# Editing a nanobody against a SPOR domain

The target is a SPOR domain-containing protein from Sphingomonadales.

Target sequence: MDITKIEVPRERNEPVSPPPTLAHPARHWVQVATGKDISALAFDWRRIARKADKLLDGKGPFTTPWVEANRLLAGPYDTASAARLVVNQLKENGIDSFTFTSDAGQEIAPLD

Starting nanobody, numbered sequentially along the chain: EVQLVESGGGLVQPGGSLRLSCAASGVTSDSKYLGWFRQAPGKGREFVATHQTFFSPGRTNYADSVKGRFTISRDNAGNSVYLQMNSLRAEDTAVYYCLFAVGDYDYNSDFKHYWGQGTQVTVSS

Here is the predicted structure of the unmutated complex.
């Protein structure tokens, strides 16, 4: 799909490629770290998720560029309140984290 | 509201030293990411040094161009950050900006970053 700020859905007579992995809608997230090196963030995620005792199961990891580095994110969550609940639960496990709300169209990528 | 005030800039000869300071108001001890950036004339803003405390112990990063010459530090409360700049070179000439990132500070805020107004460093050859 398609070039891009188009509010119109995919054209009816057209193929262009499915994949809107191009942008995420606005969503609520939990930021658990930051870092420049994507592969180091993958290691950080495994350590954080282990310490989180299933709190982050199925919720990541994701990254998005931020300042000179990247945000490491868990999510998405349906509401800001749901993300904030996770922040509070992570703090009980000794993990500091913060909510983050992405804009519609902000690039947020799975970290594989 | 978070407010950041830089100081310590000035004119210095190559090989000299300066110490930049940045004082934050409206910030609690929850700042998890802070640092220094710079912008030379006609160029984009570039990273100089950052310190983050999402993990213990904290992690510090330096741009390759300043590693070994510059040292970032903070006071224990995290309300001030410093940049000790030694062995200054002409290419270090720039406006230097401090940055703090905080979360849950304002009513309904996400994790956000704030910039200072900048302080000029000029290294004359």
């Amino acid at each position: 799909m398609d070039i891009t700020k188009i509010e119109v859905p995919r054209e009816r007579n057209e193929p262009v490629s499915p994949p809107p992995t191009l942008a995420h809608p606005a969503r609520h997230w939990v930021q658990v770290a930051t870092g420049k090196d994507i592969s180091a963030l993958a290691f950080d995620w495994r350590r954080i998720a282990r310490k989180a005792d299933k709190l982050l199961d199925g919720k990541g990891p994701f990254t998005t560029p931020w300042v000179e580095a990247n945000r490491l994110l868990a999510g998405p969550y349906d509401t800001a309140s749901a993300a904030r609940l996770v922040v509070n639960q992570l703090k009980e496990n000794g993990i500091d984290s913060f909510t983050f709300t992405s804009d519609a169209g902000q690039e947020i990528a799975p970290l594989d | 509201e978070v407010q950041l005030v830089e100081s310590g800039g000035g004119l210095v000869q190559p090989g000299g030293s300066l110490r930049l300071s940045c004082a934050a108001s409206g910030v609690t001890s929850d700042s998890k990411y802070l640092g220094w950036f710079r912008q030379a004339p006609g160029k984009g803003r570039e990273f100089v040094a950052t310190h983050q405390t999402f993990f213990s112990p904290g992690r510090t990063n330096y741009a390759d161009s300043v590693k070994g010459r510059f040292t970032i530090s903070r006071d224990n409360a995290g309300n001030s950050v410093y940049l000790q700049m030694n062995s200054l070179r002409a290419e270090d000439t720039a406006v230097y900006y401090c940055l703090f990132a905080v979360g849950d500070y304002d009513y309904n805020s996400d994790f956000k970053h704030y910039w200072g107004q900048g302080t000029q460093v000029t290294v004359s050859s």

Every structure and outcome here comes from a computer prediction, and none has been measured in the lab.

## Y33->R

The binder's Y33, in CDR1, lies against target T34, W66 and V67 and hydrogen-bonds to E68. What happens with arginine in its place?

Result: Predicted binding is far weaker, and the mutant has no reliable placement on the target. Arginine could in principle pair with E68, but a flexible, charged chain probably cannot replace a flat ring against W66 and V67.

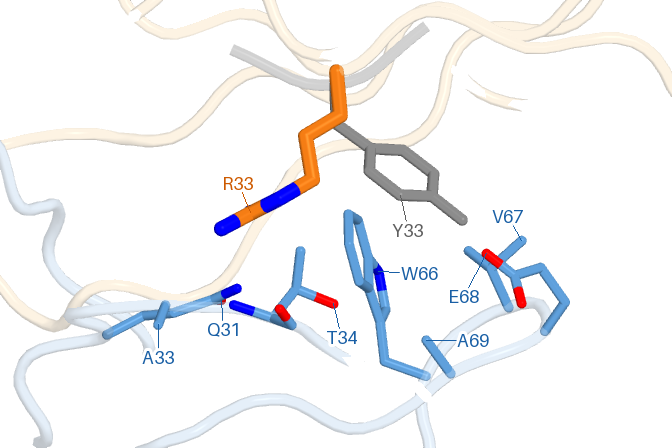
Y33->R overlaid on the earlier pose near target T34, W66 and E68, with the old side chain gray, the new one orange and target residues blue. Throughout, dashed lines are the polar contacts of just the one model drawn; the text goes by what most predictions agree on, which may be fewer bonds.

## F54->Y/F111->Y

Binder F54, in CDR2, covers target V32, A33, T34 and F98. Binder F111, in CDR3, meets target Q31, W66 and F98, while its backbone hydrogen-bonds to R71 and T99. How does a hydroxyl on each ring fare?

Result: The pair is expected to hurt badly, and the complex becomes uncertain. Burying a hydroxyl without a partner is costly, which may be the trouble at either site or both.

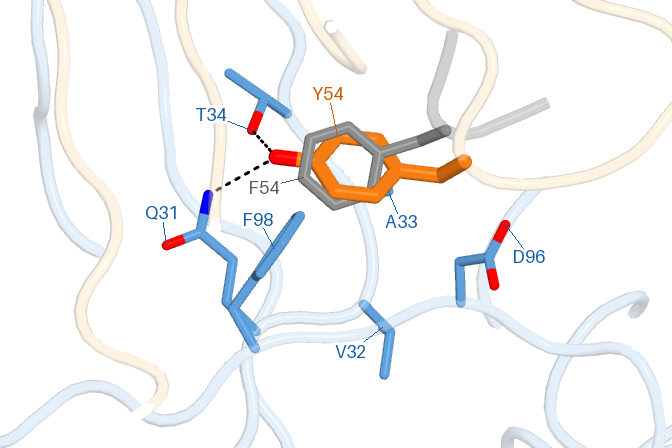
F54->Y beside target V32, A33, T34 and F98.

## F111->L/H113->W

Near F111 in CDR3, the binder's H113 touches target W66 and V67 and hydrogen-bonds to W66. What if F111 shrinks while H113 grows?

Result: This mutant underperforms in silico. L111 still reaches target W66 and F98 but loses Q31 and the backbone bonds. W113 keeps histidine's neighbors without its hydrogen bond. Either loss could be responsible.

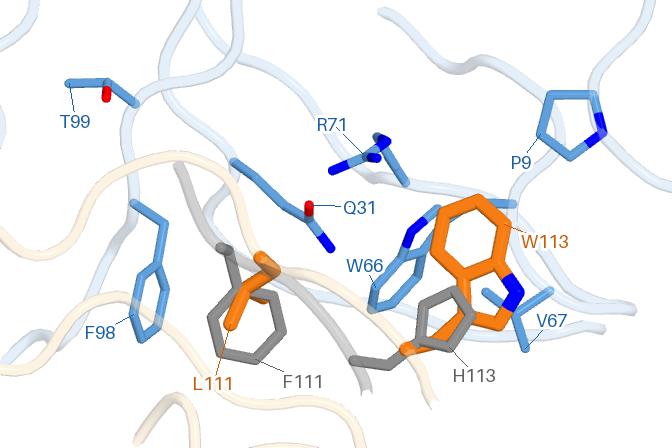
F111->L/H113->W among target Q31, W66, V67 and F98.

## K32->N

The binder's K32, in CDR1, forms a salt bridge with target D96 and rests against F98. Can a neutral amide do the job?

Result: The edit is expected to hurt severely, leaving no dependable binding geometry. Asparagine lacks both the charge that suits D96 and the long hydrocarbon stem that suits F98, and both may matter.

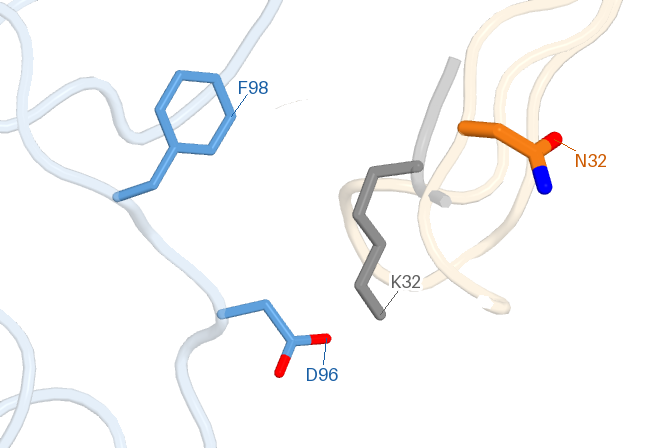
K32->N next to target D96 and F98.

## R59->G

Binder R59, in CDR2, makes a salt bridge with D44 on a target helix, but also sits near the positively charged R47. What does removing the side chain do?

Result: Predicted binding is weaker. G59 makes no lasting contact, although binder F54 picks up target D96 and S97, and binder F55 picks up W66. The salt bridge seems to outweigh the repulsion, though glycine may also loosen the backbone.

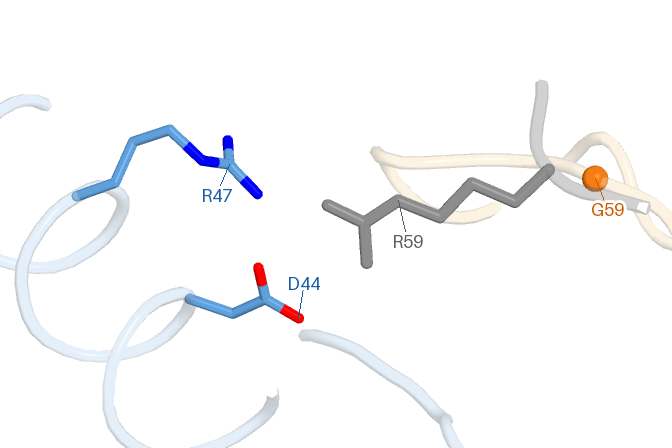
R59->G opposite target D44 and R47.

## Y33->Q

Binder Y33 offers a ring to target T34, W66 and V67 and a hydrogen bond to E68. How does glutamine, an uncharged hydrogen-bond donor, compare?

Result: It underperforms by a wide margin in silico, with no trustworthy docked structure. Since arginine fares similarly, the missing ring is a likelier explanation than charge.

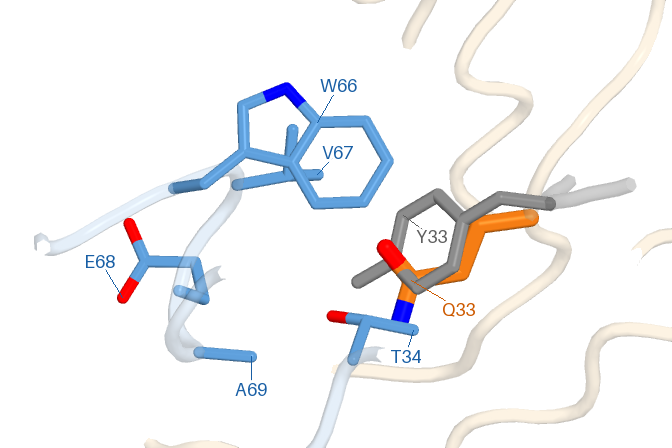
Y33->Q beside target T34, W66, V67 and E68.

## F111->M

The binder's F111 sits among target Q31, W66 and F98. Can a flexible, hydrophobic methionine fill that space?

Result: The swap is expected to hurt. M111 keeps target W66 and F98 but gives up Q31 and the backbone bonds to R71 and T99. Binder F54 gains a backbone bond to target D96, but Y33 loses its bond to E68, and the framework's F37 and F47 lose target V67 and E68, respectively. The rigid ring may help seat the whole nanobody.

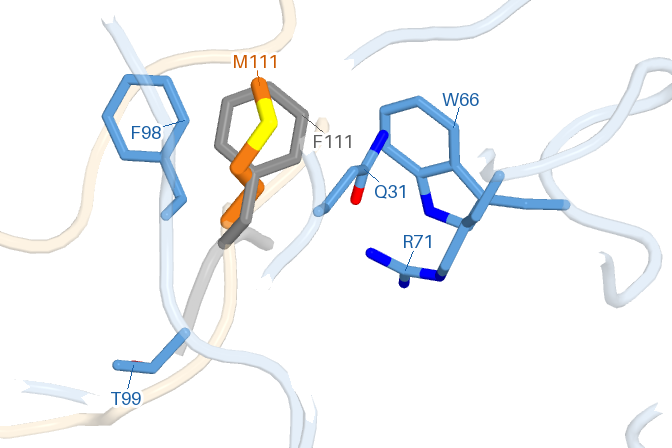
F111->M among target Q31, W66, R71, F98 and T99.

## F111->L

Here the binder's F111, with its contacts to target Q31, W66 and F98, becomes leucine while H113 stays. How does this edit do alone?

Result: Predicted binding weakens. L111 again holds only target W66 and F98, while binder N108 gains contact with F98. Leucine alone is enough to cause a decline, so the effect of H113->W remains unclear. Hydrophobicity without phenylalanine's shape appears insufficient.

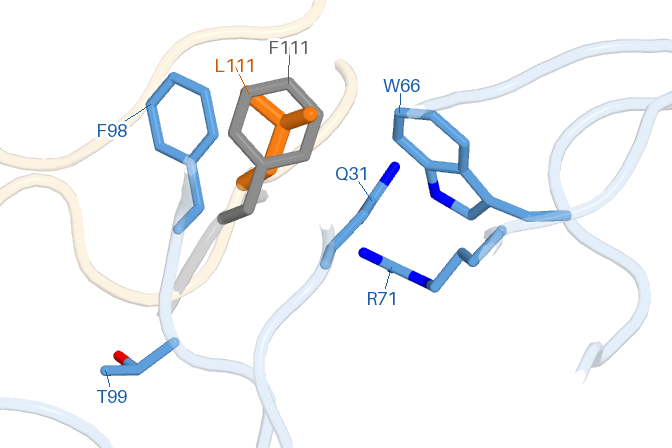
F111->L with target Q31, W66, R71, F98 and T99.

## Q52->N

Binder Q52, in CDR2, leans on target T34 without a hydrogen bond. What changes when the side chain is one carbon shorter?

Result: The mutant outperforms the starting design in silico and becomes the best design so far, so N52 carries forward. It hydrogen-bonds to the backbone of target T34, probably because the shorter chain places its amide at a suitable distance from that strand. Binder W115 also gains contact with target V67, while binder T50 lets go of E68.

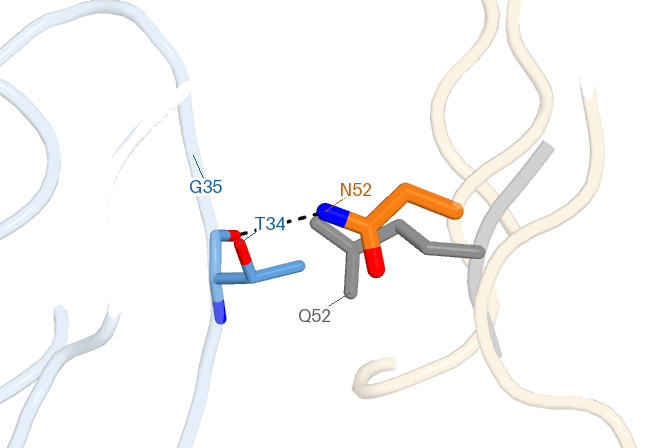
Q52->N next to target T34 and G35.

## V102->G/D110->E

In the binder's CDR3, V102 has no steady contact with the target. D110 lies along target T99, F100 and T101, hydrogen-bonding to both threonines. What comes of trimming one and lengthening the other?

Result: Predicted binding is stronger, and both edits join N52 in the best design so far. G102 only grazes target F98, and E110 only brushes F98 and T99. Binder S109 gains a backbone-to-backbone bond with target T99, while binder L99 loses V67 and F111 loses its bond to R71.

The loop may settle better along the target's strand, but the contacts do not clearly explain the gain, and neither edit can be credited alone.

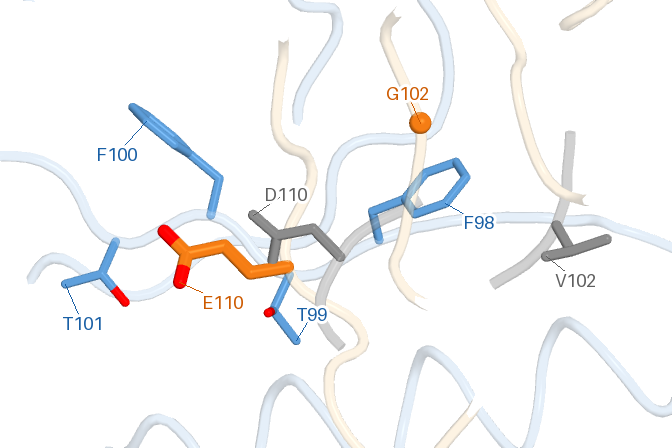
V102->G/D110->E near target F98, T99, F100 and T101.

## G102->K

The binder's G102 now makes only glancing contact with target F98. What would lysine do here?

Result: It is expected to hurt a great deal, and the nanobody has no convincing placement. Earlier designs accommodate valine, so glycine is not essential. Lysine's length or charge may disturb the loop near F98.

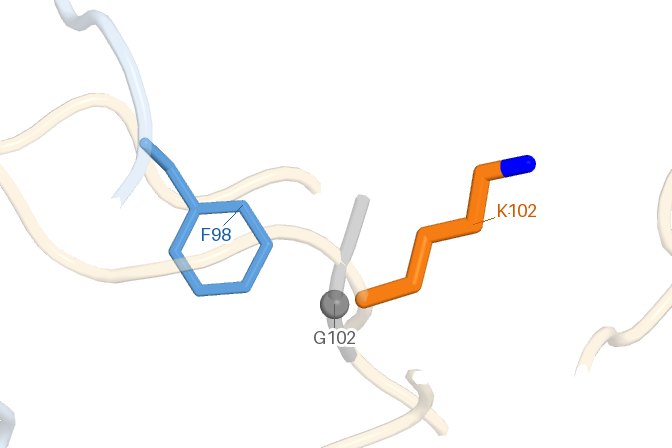
G102->K overlaid on the earlier pose beside target F98.

## Y33->W/F55->A

Binder Y33 now touches target T34, W66 and E68, still hydrogen-bonding to E68. Binder F55, in CDR2, contacts target A33 and D44. How does enlarging one ring and removing the other play out?

Result: The mutant underperforms the best design so far in silico. W33 meets target T34, W66, V67 and A69 but loses E68. A55 touches target A33 and I48, and its backbone bonds to R47. Binder K32 loses target D96 and F98, which binder S31 and S29 take up, respectively. That rearrangement of CDR1 may be the cost, though either edit could cause it.

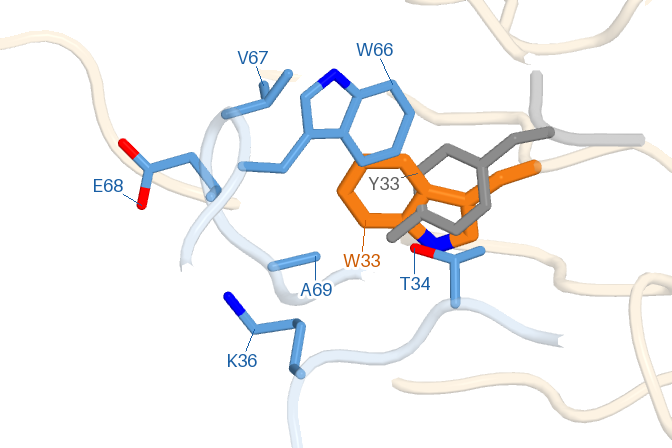
Y33->W among target T34, W66, V67, E68 and A69.

## F54->W

The binder's F54 spans target V32, A33, T34 and F98. What does a larger aromatic ring do there?

Result: Predicted binding is about the same, and F54 stays. W54 keeps those neighbors, adds target Q31, and hydrogen-bonds to the backbone of V32 and D96. The site evidently has room, but the extra contacts bring no clear gain, perhaps because burying polar groups offsets the new bonds.

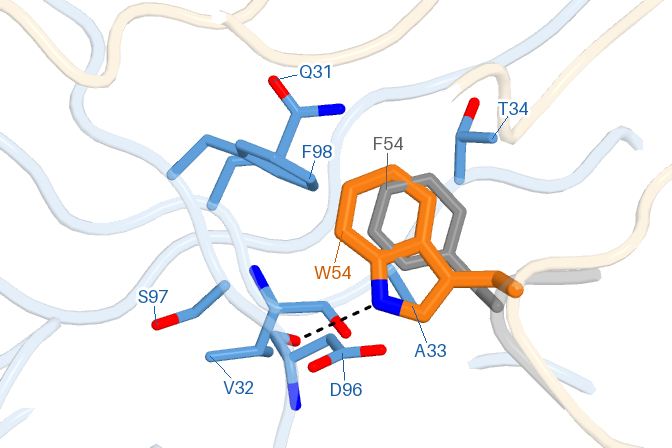
F54->W with target Q31, V32, A33, T34, D96 and F98.

## L99->I

Binder L99, in CDR3, now just skims target W66. Does moving the side chain's branch point matter?

Result: The edit is expected to hurt. I99 gains contact with target V67, so the contacts do not explain the decline. Branching closer to the backbone may disturb the base of the loop.

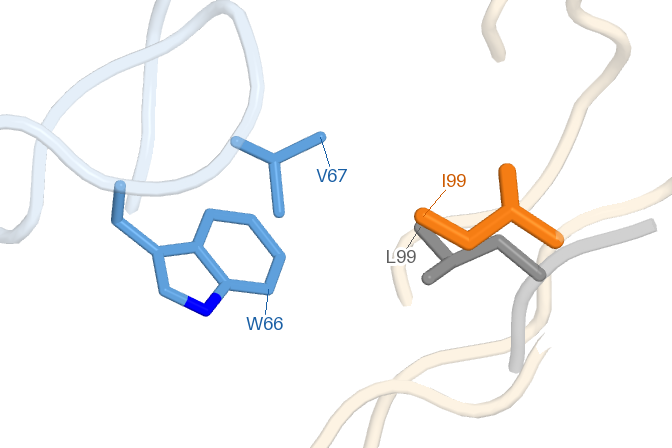
L99->I near target W66 and V67.

## F54->P/G103->Q

Binder F54 covers target V32, A33, T34 and F98, while G103 in CDR3 lightly touches F98. What follows from proline at the first and glutamine at the second?

Result: Predicted binding is much weaker, with no well-defined complex. Proline removes the aromatic surface and restricts the backbone, while glutamine adds bulk where there was no side chain. Either could be at fault.

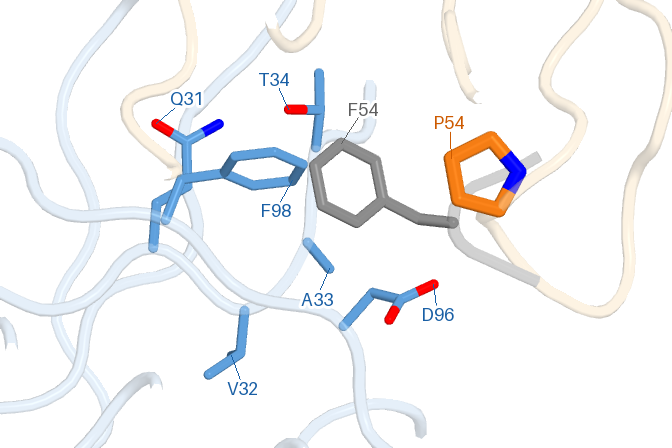
F54->P overlaid on the earlier pose near target V32, A33, T34 and F98.

## E110->V/F111->W

The binder's E110 brushes target F98 and T99. F111 meets target Q31, W66 and F98 and bonds to T99 through its backbone. How do valine and tryptophan suit this stretch?

Result: The pair underperforms heavily in silico, and its position on the target is uncertain. Tryptophan may be too large for the space, or valine may reshape the loop, but this mutant cannot separate the two.

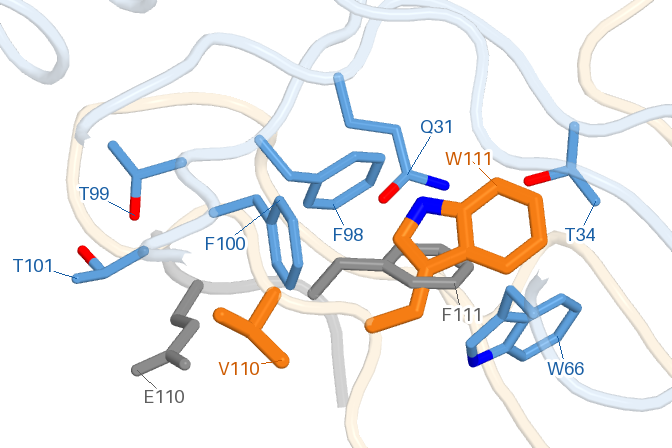
E110->V/F111->W overlaid on the earlier pose near target Q31, W66, F98 and T99.

## Y33->M/Y107->R

Binder Y33 contacts target T34, W66 and E68, while Y107 in CDR3 has marginal contact with target R84. What happens when both tyrosines are replaced?

Result: This is expected to hurt greatly, and no reliable complex emerges. The outcome fits the other mutants lacking a ring at binder position 33, but R107 might also repel target R84.

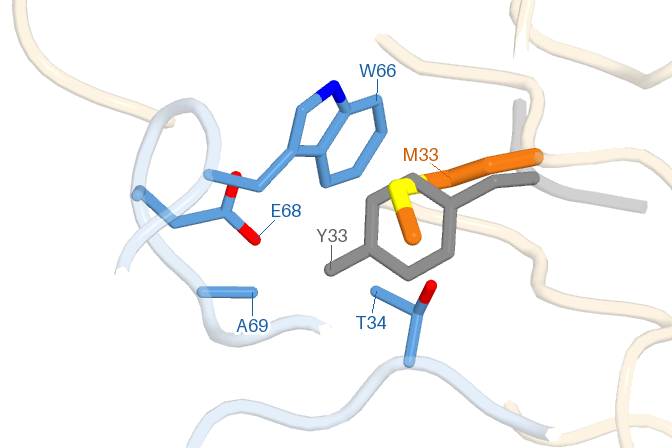
Y33->M overlaid on the earlier pose beside target T34, W66, E68 and A69.

## The final design and what the target wants

The best design overall carries Q52->N/V102->G/D110->E. It far outperforms the start in silico, and its interface is predicted with confidence.

Final sequence: EVQLVESGGGLVQPGGSLRLSCAASGVTSDSKYLGWFRQAPGKGREFVATHNTFFSPGRTNYADSVKGRFTISRDNAGNSVYLQMNSLRAEDTAVYYCLFAGGDYDYNSEFKHYWGQGTQVTVSS

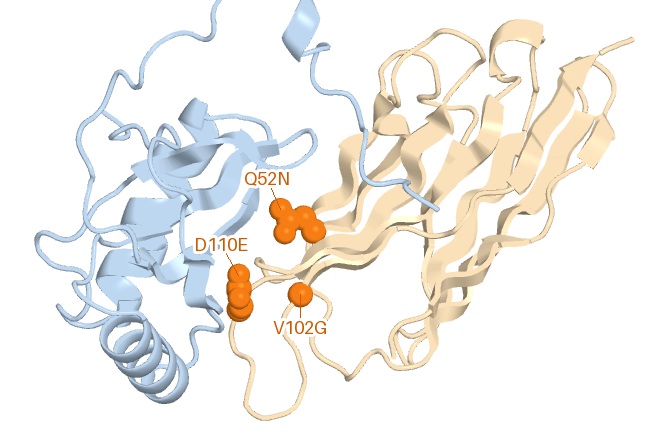
The final complex, with the target pale blue, the binder pale orange and the side chains that differ from the start as orange spheres.

The predictions favor aromatic side chains over the target's strands, especially around T34, W66 and F98. On the binder, that means tyrosine at 33, which also bonds to target E68, phenylalanine at 111, and phenylalanine or tryptophan at 54. They also favor positive charges facing the target's acids, with binder K32 at D96 and R59 at D44.

Hydrogen bonds to the target's backbone accompany both improvements: binder N52 reaches T34, and with G102 and E110 together, binder S109 pairs with T99. Binder F37, F47, H113 and W115 surround target W66, V67 and E68, though none was tested alone.

The predictions argue against non-aromatic residues at binder positions 33 and 111, dropping either salt bridge, lysine at 102 and isoleucine at 99. Extra contacts alone are a poor guide here, since W54 adds them with no predicted gain.